Reshaping a minibinder against ribonuclease P protein

The binder covers a patch of exposed strands, with neighbouring loops and helices, on the ribonuclease P protein component from Peptococcus. The binder is a helical protein of 80 residues. All structures and outcomes here are model predictions, untested by experiment.

Target sequence: MLQKANRLRHPAAFQAVYNHKKSLANRHLVCYLLPRADGGATRFGFSISKKVGKAHTRNQLKRRLSEITRLHLADIRSGYDVIIIVRRPAVALSYAALQKAYLTLLGKGGLYDAPR

Starting binder: SSERRRFLRLVAMLRELFEAMAEASTKDDEDAFDEPLTKGFRVRNYAVEFFNPMDDKTGKRVAKMFEDAFEEILDALDEQ

Structure prediction before any mutation:
């Protein structure tokens, strides 16, 4: 489970990240980034539209992304607010494929370095 | 006017996005969509930033038109 300090929770915080407008995408995910002014822990918000699937499918995707984030947190840079938007094609991905798509996208954003 | 020129530039960028996605769909490579999608979200974000604050009512309507057009492109891509 992702710790509270690493969760993006406030609507105003989500809006601030969207308003910064720094984004990257692949077929499965979109990533919005905002450097935190206070340099604190990186916080993650997961946005999954009803278009992506039923409630249990959306909850599973959110749980998998949260778990991947928790397990790789030591390799993710601090100091950011991050929104991950899940696109419909992500539903078909295995856990391993979702992890690859997600961590690769964070790497392209300068947030993730794979351990040696 | 500068608004008209920017509107036409953004329309041209959406056309380029559609063409890039069509080209990517001819390739047997999921990664071929990464650059067009990234550019697409950046174009959408720019249009919202530019039009949304202008003369409130008119600018907000134009920004929504671009958001809706981009969503239709994404829906079409996801239907393939």
């Amino acid at each position: 489970m992702l710790q509270k300090a690493n969760r993006l929770r406030h609507p105003a915080a989500f809006q601030a990240v969207y308003n910064h407008k720094k984004s990257l995408a692949n077929r499965h995910l979109v990533c919005y980034l905002l450097p935190r002014a206070d340099g604190g822990a990186t916080r993650f918000g997961f946005s999954i539209s009803k278009k992506v699937g039923k409630a249990h499918t959306r909850n599973q995707l959110k749980r998998r992304l949260s778990e991947i984030t928790r397990l790789h947190l030591a390799d993710i840079r601090s100091g950011y607010d991050v929104i991950i938007i899940v696109r419909r094609p992500a539903v078909a991905l295995s856990y391993a494929a979702l992890q690859k798509a997600y961590l690769t996208l964070l790497g392209k954003g300068g947030l993730y370095d794979a351990p040696r | 006017s500068s608004e008209r020129r920017r509107f036409l530039r953004l329309v041209a960028m959406l056309r380029e996005l559609f063409e890039a996605m069509a080209e990517a769909s001819t390739k047997d490579d999921e990664d071929a969509f990464d650059e067009p999608l990234t550019k697409g979200f950046r174009v959408r974000n720019y249009a919202v930033e530019f039009f949304n604050p202008m003369d409130d009512k008119t600018g907000k309507r134009v920004a929504k038109m671009f958001e809706d057009a981009f969503e239709e492109i994404l829906d079409a891509l996801d239907e393939q």

At the start, the binder's second helix lies across target Ser23 to Arg27, Val30 and Tyr32, while its third helix offers acidic side chains to target Lys51 and Arg87. Each variant makes swaps in the parent sequence, meaning the best binder so far, and is compared with it.

Is it true that F41Y+R42N+N45H would leave binding unaffected? Result: Yes, predicted binding is essentially unchanged, so the parent stays. Binder Tyr41 and His45 reproduce their predecessors' contacts, while Asn42 gives up a hydrogen bond to the backbone of target Ser23.

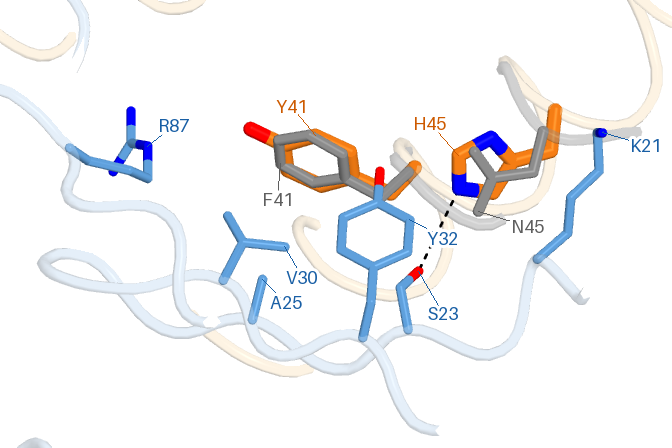
N45H and F41Y near target Ser23, Val30 and Tyr32, with old side chains gray, new ones orange and target residues blue. In every panel, a dashed line is a polar contact in that particular model; the discussion ignores those that don't recur across predictions.

Does the binder bind better with E30T+D75N? Result: No, it is predicted to bind worse, and cannot be placed reliably. Binder Glu30 and Asp75 pair with target Arg27 and Lys51 in the parent, so removing both charges plausibly costs those salt bridges.

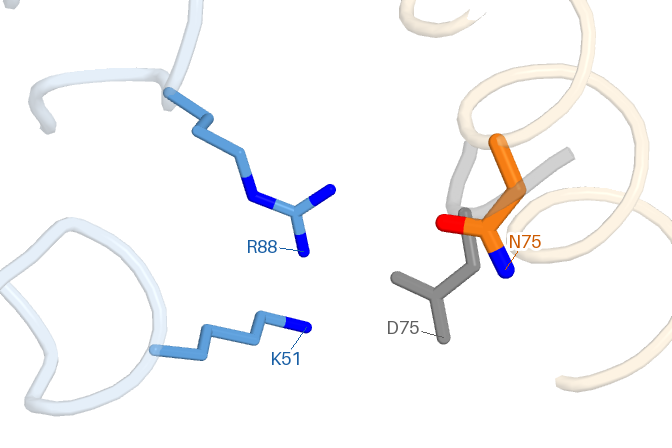
D75N near target Lys51 and Arg88.

Is F41M+N45S deleterious to binding? Result: Yes, according to the prediction, which finds no dependable docking. Methionine lacks the ring that binder Phe41 lays against target Ala25 and Val30, and serine may be too short to bridge target Ser23 and Tyr32 as Asn45 does.

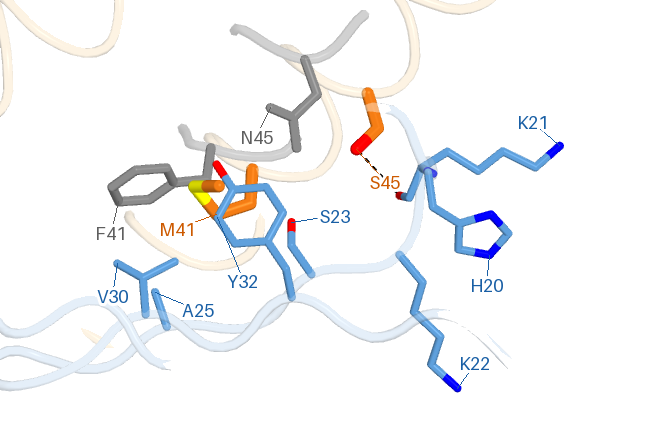
F41M and N45S near target Ser23, Val30 and Tyr32.

Would L37P+E49H leave binding unaffected? Result: No, predicted binding drops and the placement becomes uncertain. Binder Leu37 rests on target Asn26, and Glu49 on target Lys21. Proline is the likelier culprit because it disrupts helical hydrogen bonding.

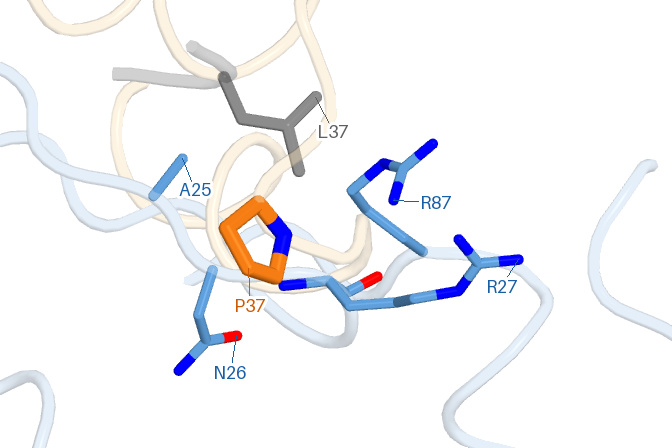
L37P overlaid on the parent's pose, near target Ala25 and Asn26.

Does F33Q+F41Y+R42I+E79D improve binding? Result: No, modelled binding is worse, with no trustworthy arrangement. Glutamine removes the binder ring lying on target Arg27, and isoleucine cannot supply Arg42's side-chain hydrogen bond to target Ser23. Either could matter.

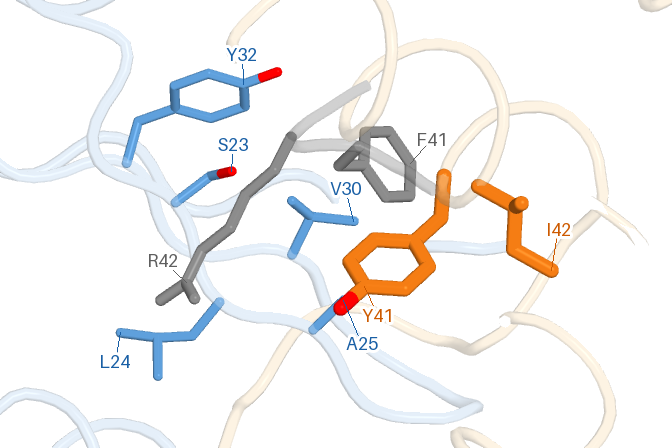
F41Y and R42I overlaid on the parent's pose, near target Ser23 and Val30.

Is R42Q+N45Y+L77Q harmful? Result: Yes, binding is expected to weaken, and no clear docking emerges. A bulky tyrosine may not fit where binder Asn45 bonds to target Ser23 and Tyr32. Binder Leu77 only grazes the target, but losing it could loosen the fold.

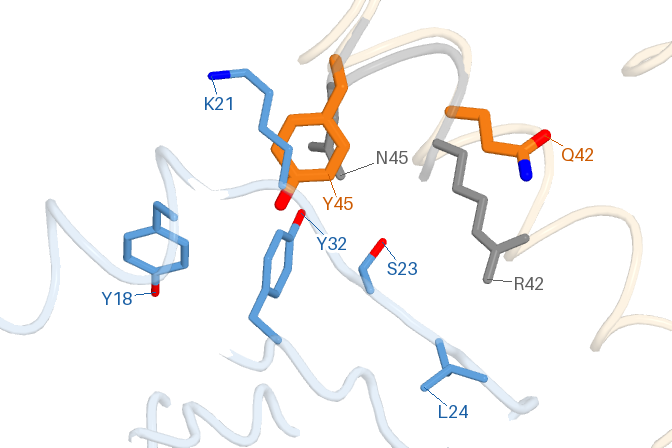
N45Y and R42Q overlaid on the parent's pose, near target Ser23 and Tyr32.

Is it true that L8R+T38A+F41Y+E71D would leave binding unaffected? Result: No, predicted binding rises, and this becomes the parent. The binder shifts: Ala38 sits against target Ser23 and Leu24, with a backbone hydrogen bond to Ser23. Binder Tyr41 reaches target Val30, Ile85 and Arg87, and its backbone bonds to target Tyr32. Binder Asp71 forms a salt bridge with target Lys51, while Arg8 makes no lasting contact. F41Y brought no gain in earlier company, so the smaller residue at 38 may permit the new seating, though no swap is isolated.

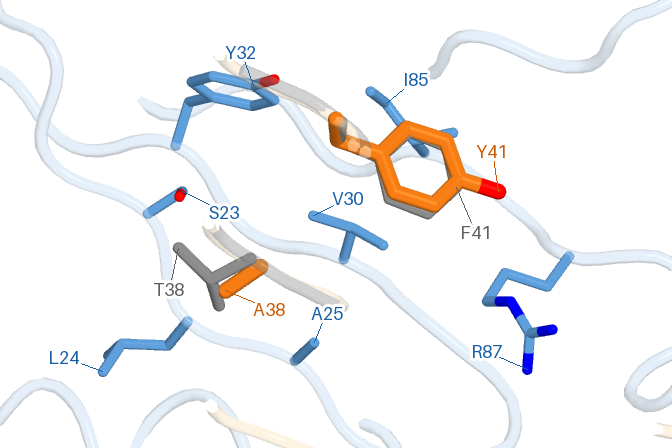
F41Y and T38A near target Ser23, Ile85 and Arg87, with the old binder overlaid on the new pose.

Does the binder bind better with N45H+V62L+L74M? Result: Yes, better in the prediction, and all three swaps carry forward. Binder His45 keeps the hydrogen bond to target Tyr32 and adds packing against both Tyr18 and Tyr32, a natural setting for a ring. Binder Leu62 and Met74 have little or no target contact, but could act through the fold.

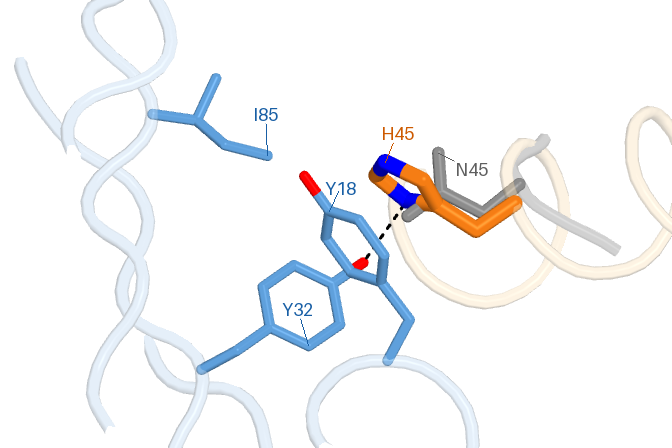
N45H near target Tyr18 and Tyr32.

Is D34L+K39Q+D78N deleterious? Result: Yes, predicted binding falls sharply, without a reliable placement. Binder Asp34 and Asp78 form salt bridges to target Lys108 and Arg87, which neutral replacements cannot sustain. Binder Lys39 has no regular partner, so the lost acids are the likelier cause.

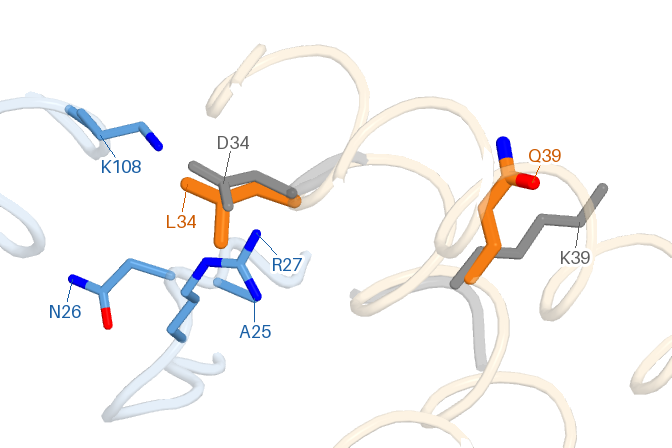
D34L and K39Q overlaid on the parent's pose, near target Asn26 and Lys108.

Would L37I+A38T+Y41D leave binding as it is? Result: No, computed binding drops greatly and the docking is unresolved. Aspartate cannot cover target Val30 and Ile85 as binder Tyr41 does. The branched Ile37 and Thr38 may also crowd the shifted helix against the target strand.

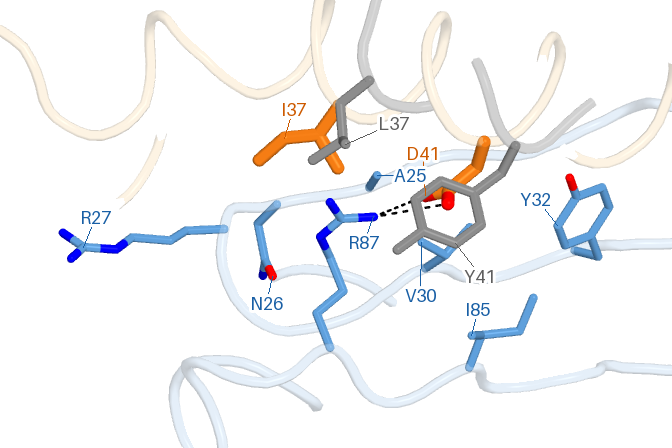
Y41D and L37I near target Ala25, Val30 and Ile85.

Does D34Y+K39T+E49S strengthen binding? Result: No, it is predicted to be far worse. Binder Tyr34 gains a hydrogen bond to the backbone of target Arg27 but forfeits the Lys108 salt bridge, and binder Ala38 loses its hold on target Leu24 and its bond to Ser23. Binder positions 39 and 49 had little contact to lose, which again suggests that Asp34 matters.

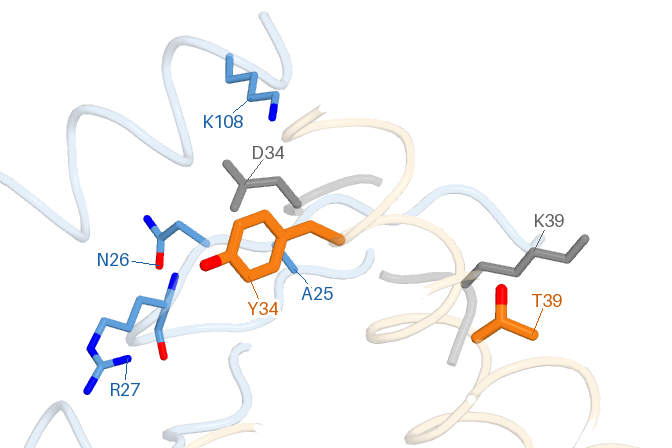
D34Y and K39T near target Arg27 and Lys108.

Is L37F+E49G+D71E+D75E damaging? Result: Yes, severely so in the model, which cannot settle on a placement. Phenylalanine may overfill the space binder Leu37 occupies between target Ala25 and Arg87, and glycine can destabilize a helix. The longer acids could also disturb pairing with target Lys51 and Arg88.

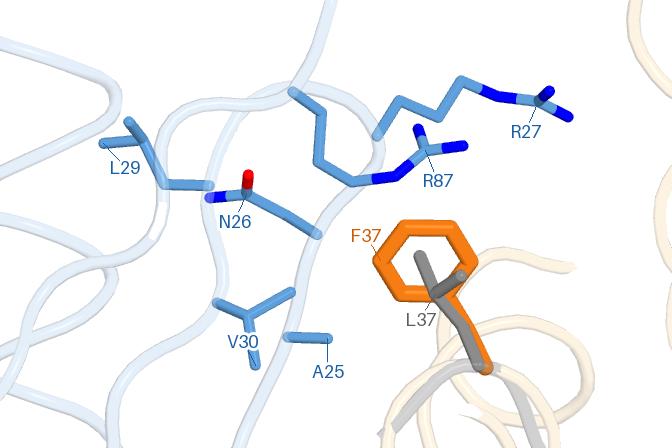
L37F overlaid on the parent's pose, near target Ala25 and Arg87.

Is it true that R42Q+D71S would leave binding unaffected? Result: No, a large drop is predicted. Binder Gln42 still bonds to target Ser23 but loses Arg42's packing on target Lys21 and Tyr32. Binder Ser71 replaces the salt bridge to target Lys51 with a hydrogen bond, probably a weaker hold.

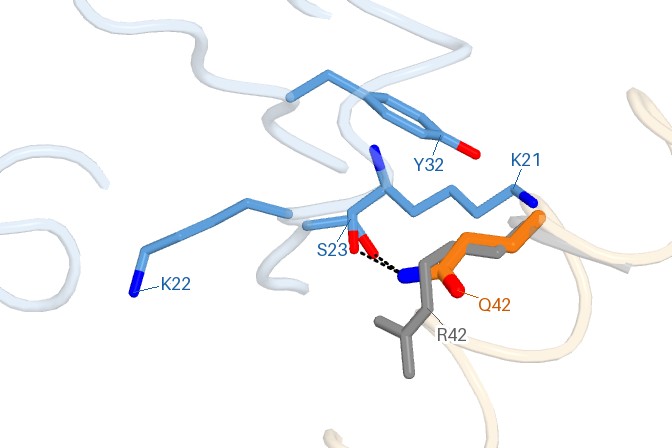
R42Q near target Lys21, Ser23 and Tyr32.

Does the binder bind better with R42N+D68E+D75E? Result: No, predicted binding is about the same, and the parent stays. Binder Asn42 hydrogen-bonds to target Ser23, Tyr32 and the Lys21 backbone, while Glu75 loses the salt bridge to target Arg88. These effects may cancel; binder position 68 has no persistent contact.

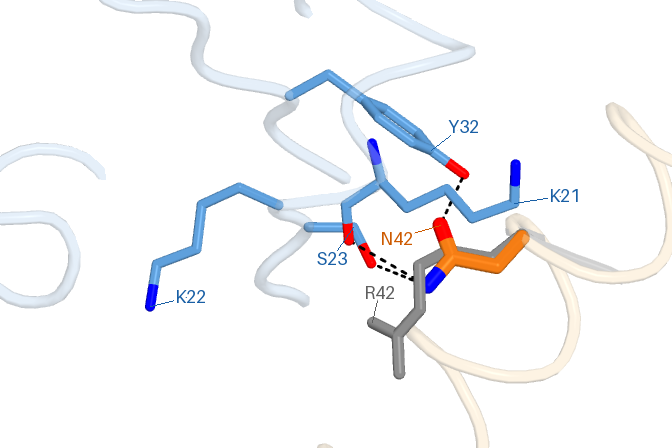
R42N near target Lys21, Ser23 and Tyr32.

Is A22S+D28G deleterious? Result: No, it is predicted to help, and becomes the parent. Neither binder position holds a contact with the target, although binder Asp75 gains a salt bridge to target Lys51. Glycine might ease the binder's loop, but the contacts offer no direct explanation.

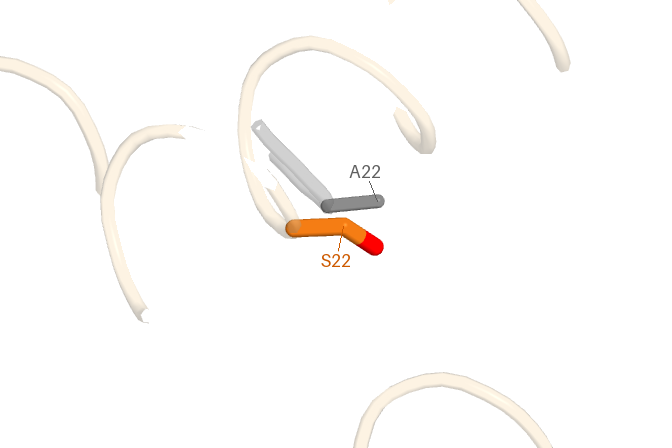
A22S, with no target residue close enough to draw.

Would A38L+Y41F+D71S leave binding unaffected? Result: No, modelled binding is much weaker. Binder Leu38 touches target Ala25 but loses the backbone bond to Ser23. Binder Phe41 keeps target Val30 and Ile85 but loses Tyr41's hydrogen bonds to Arg87 and Tyr32, and Ser71 again gives up the salt bridge to target Lys51. The blame cannot be apportioned.

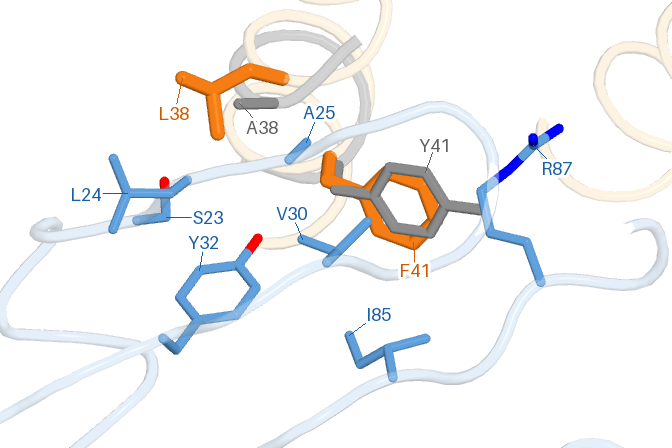
Y41F and A38L near target Ser23, Tyr32 and Arg87.

Does E35S+R42N+E49H improve binding? Result: No, the prediction is about level, so the parent stays. Binder Asn42 forms its hydrogen-bond network again, and His49 packs against target Gln15 where Glu49 made a hydrogen bond. Binder position 35 stays out of the interface.

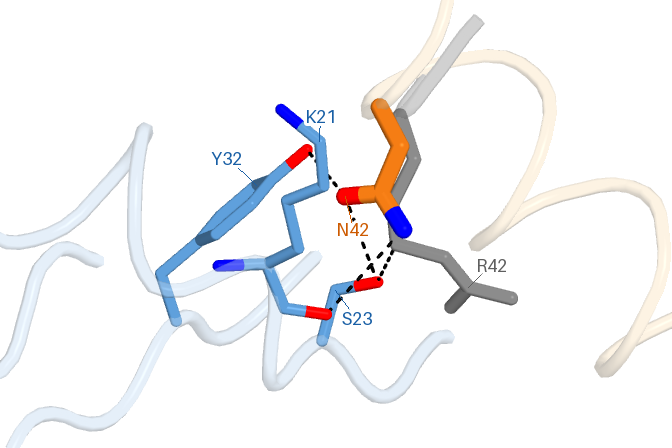
R42N beside target Lys21, Ser23 and Tyr32.

Is R42N+E49H+P53K deleterious? Result: No, predicted binding improves, and the swaps are kept. Binder Asn42 and His49 make nearly the same contacts as in the previous variant, and Lys53 has no stable target partner. The difference therefore seems to lie in replacing Pro53, perhaps steadying the helix, or in retaining Glu35.

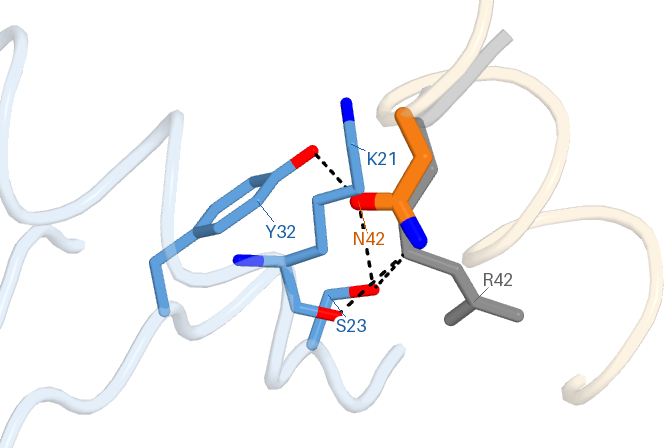
R42N with target Lys21, Ser23 and Tyr32.

This last variant is the best overall, with a confidently modelled interface and predicted binding far better than the start. It carries L8R+A22S+D28G+T38A+F41Y+R42N+N45H+E49H+P53K+V62L+E71D+L74M.

Final binder: SSERRRFRRLVAMLRELFEAMSEASTKGDEDAFDEPLAKGYNVRHYAVHFFNKMDDKTGKRLAKMFEDAFDEIMDALDEQ

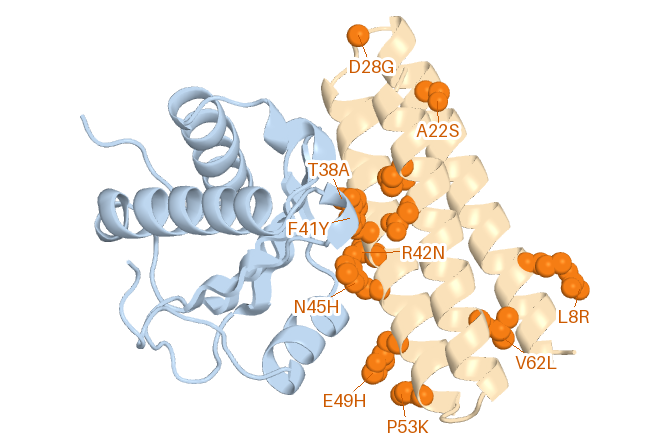
The final complex, with the target pale blue, the binder pale orange and side chains that differ from the start as orange spheres.

The predictions favor a helix seated closely against the target's strands. On the binder, that means leucine at 37 against target Ala25 and Arg87, a small alanine at 38 beside target Ser23 and Leu24, and tyrosine at 41, covering target Val30 and Ile85 while hydrogen-bonding to Arg87. Further along, they favor a hydrogen-bonding side chain at 42, asparagine or arginine, for target Ser23 and Tyr32, and histidine at 45 against target Tyr18 and Tyr32.

Around this centre, they favor binder aspartates at 34, 71 and 78, facing target Lys108, Lys51 and Arg87, and an acid at 75, near target Lys51 and Arg88. They disfavor neutralizing these acids, putting proline or a bulky ring at 37, enlarging 38 once the helix has shifted, and removing the ring at 41. Because the swaps came in groups, these preferences remain inferences about the individual positions.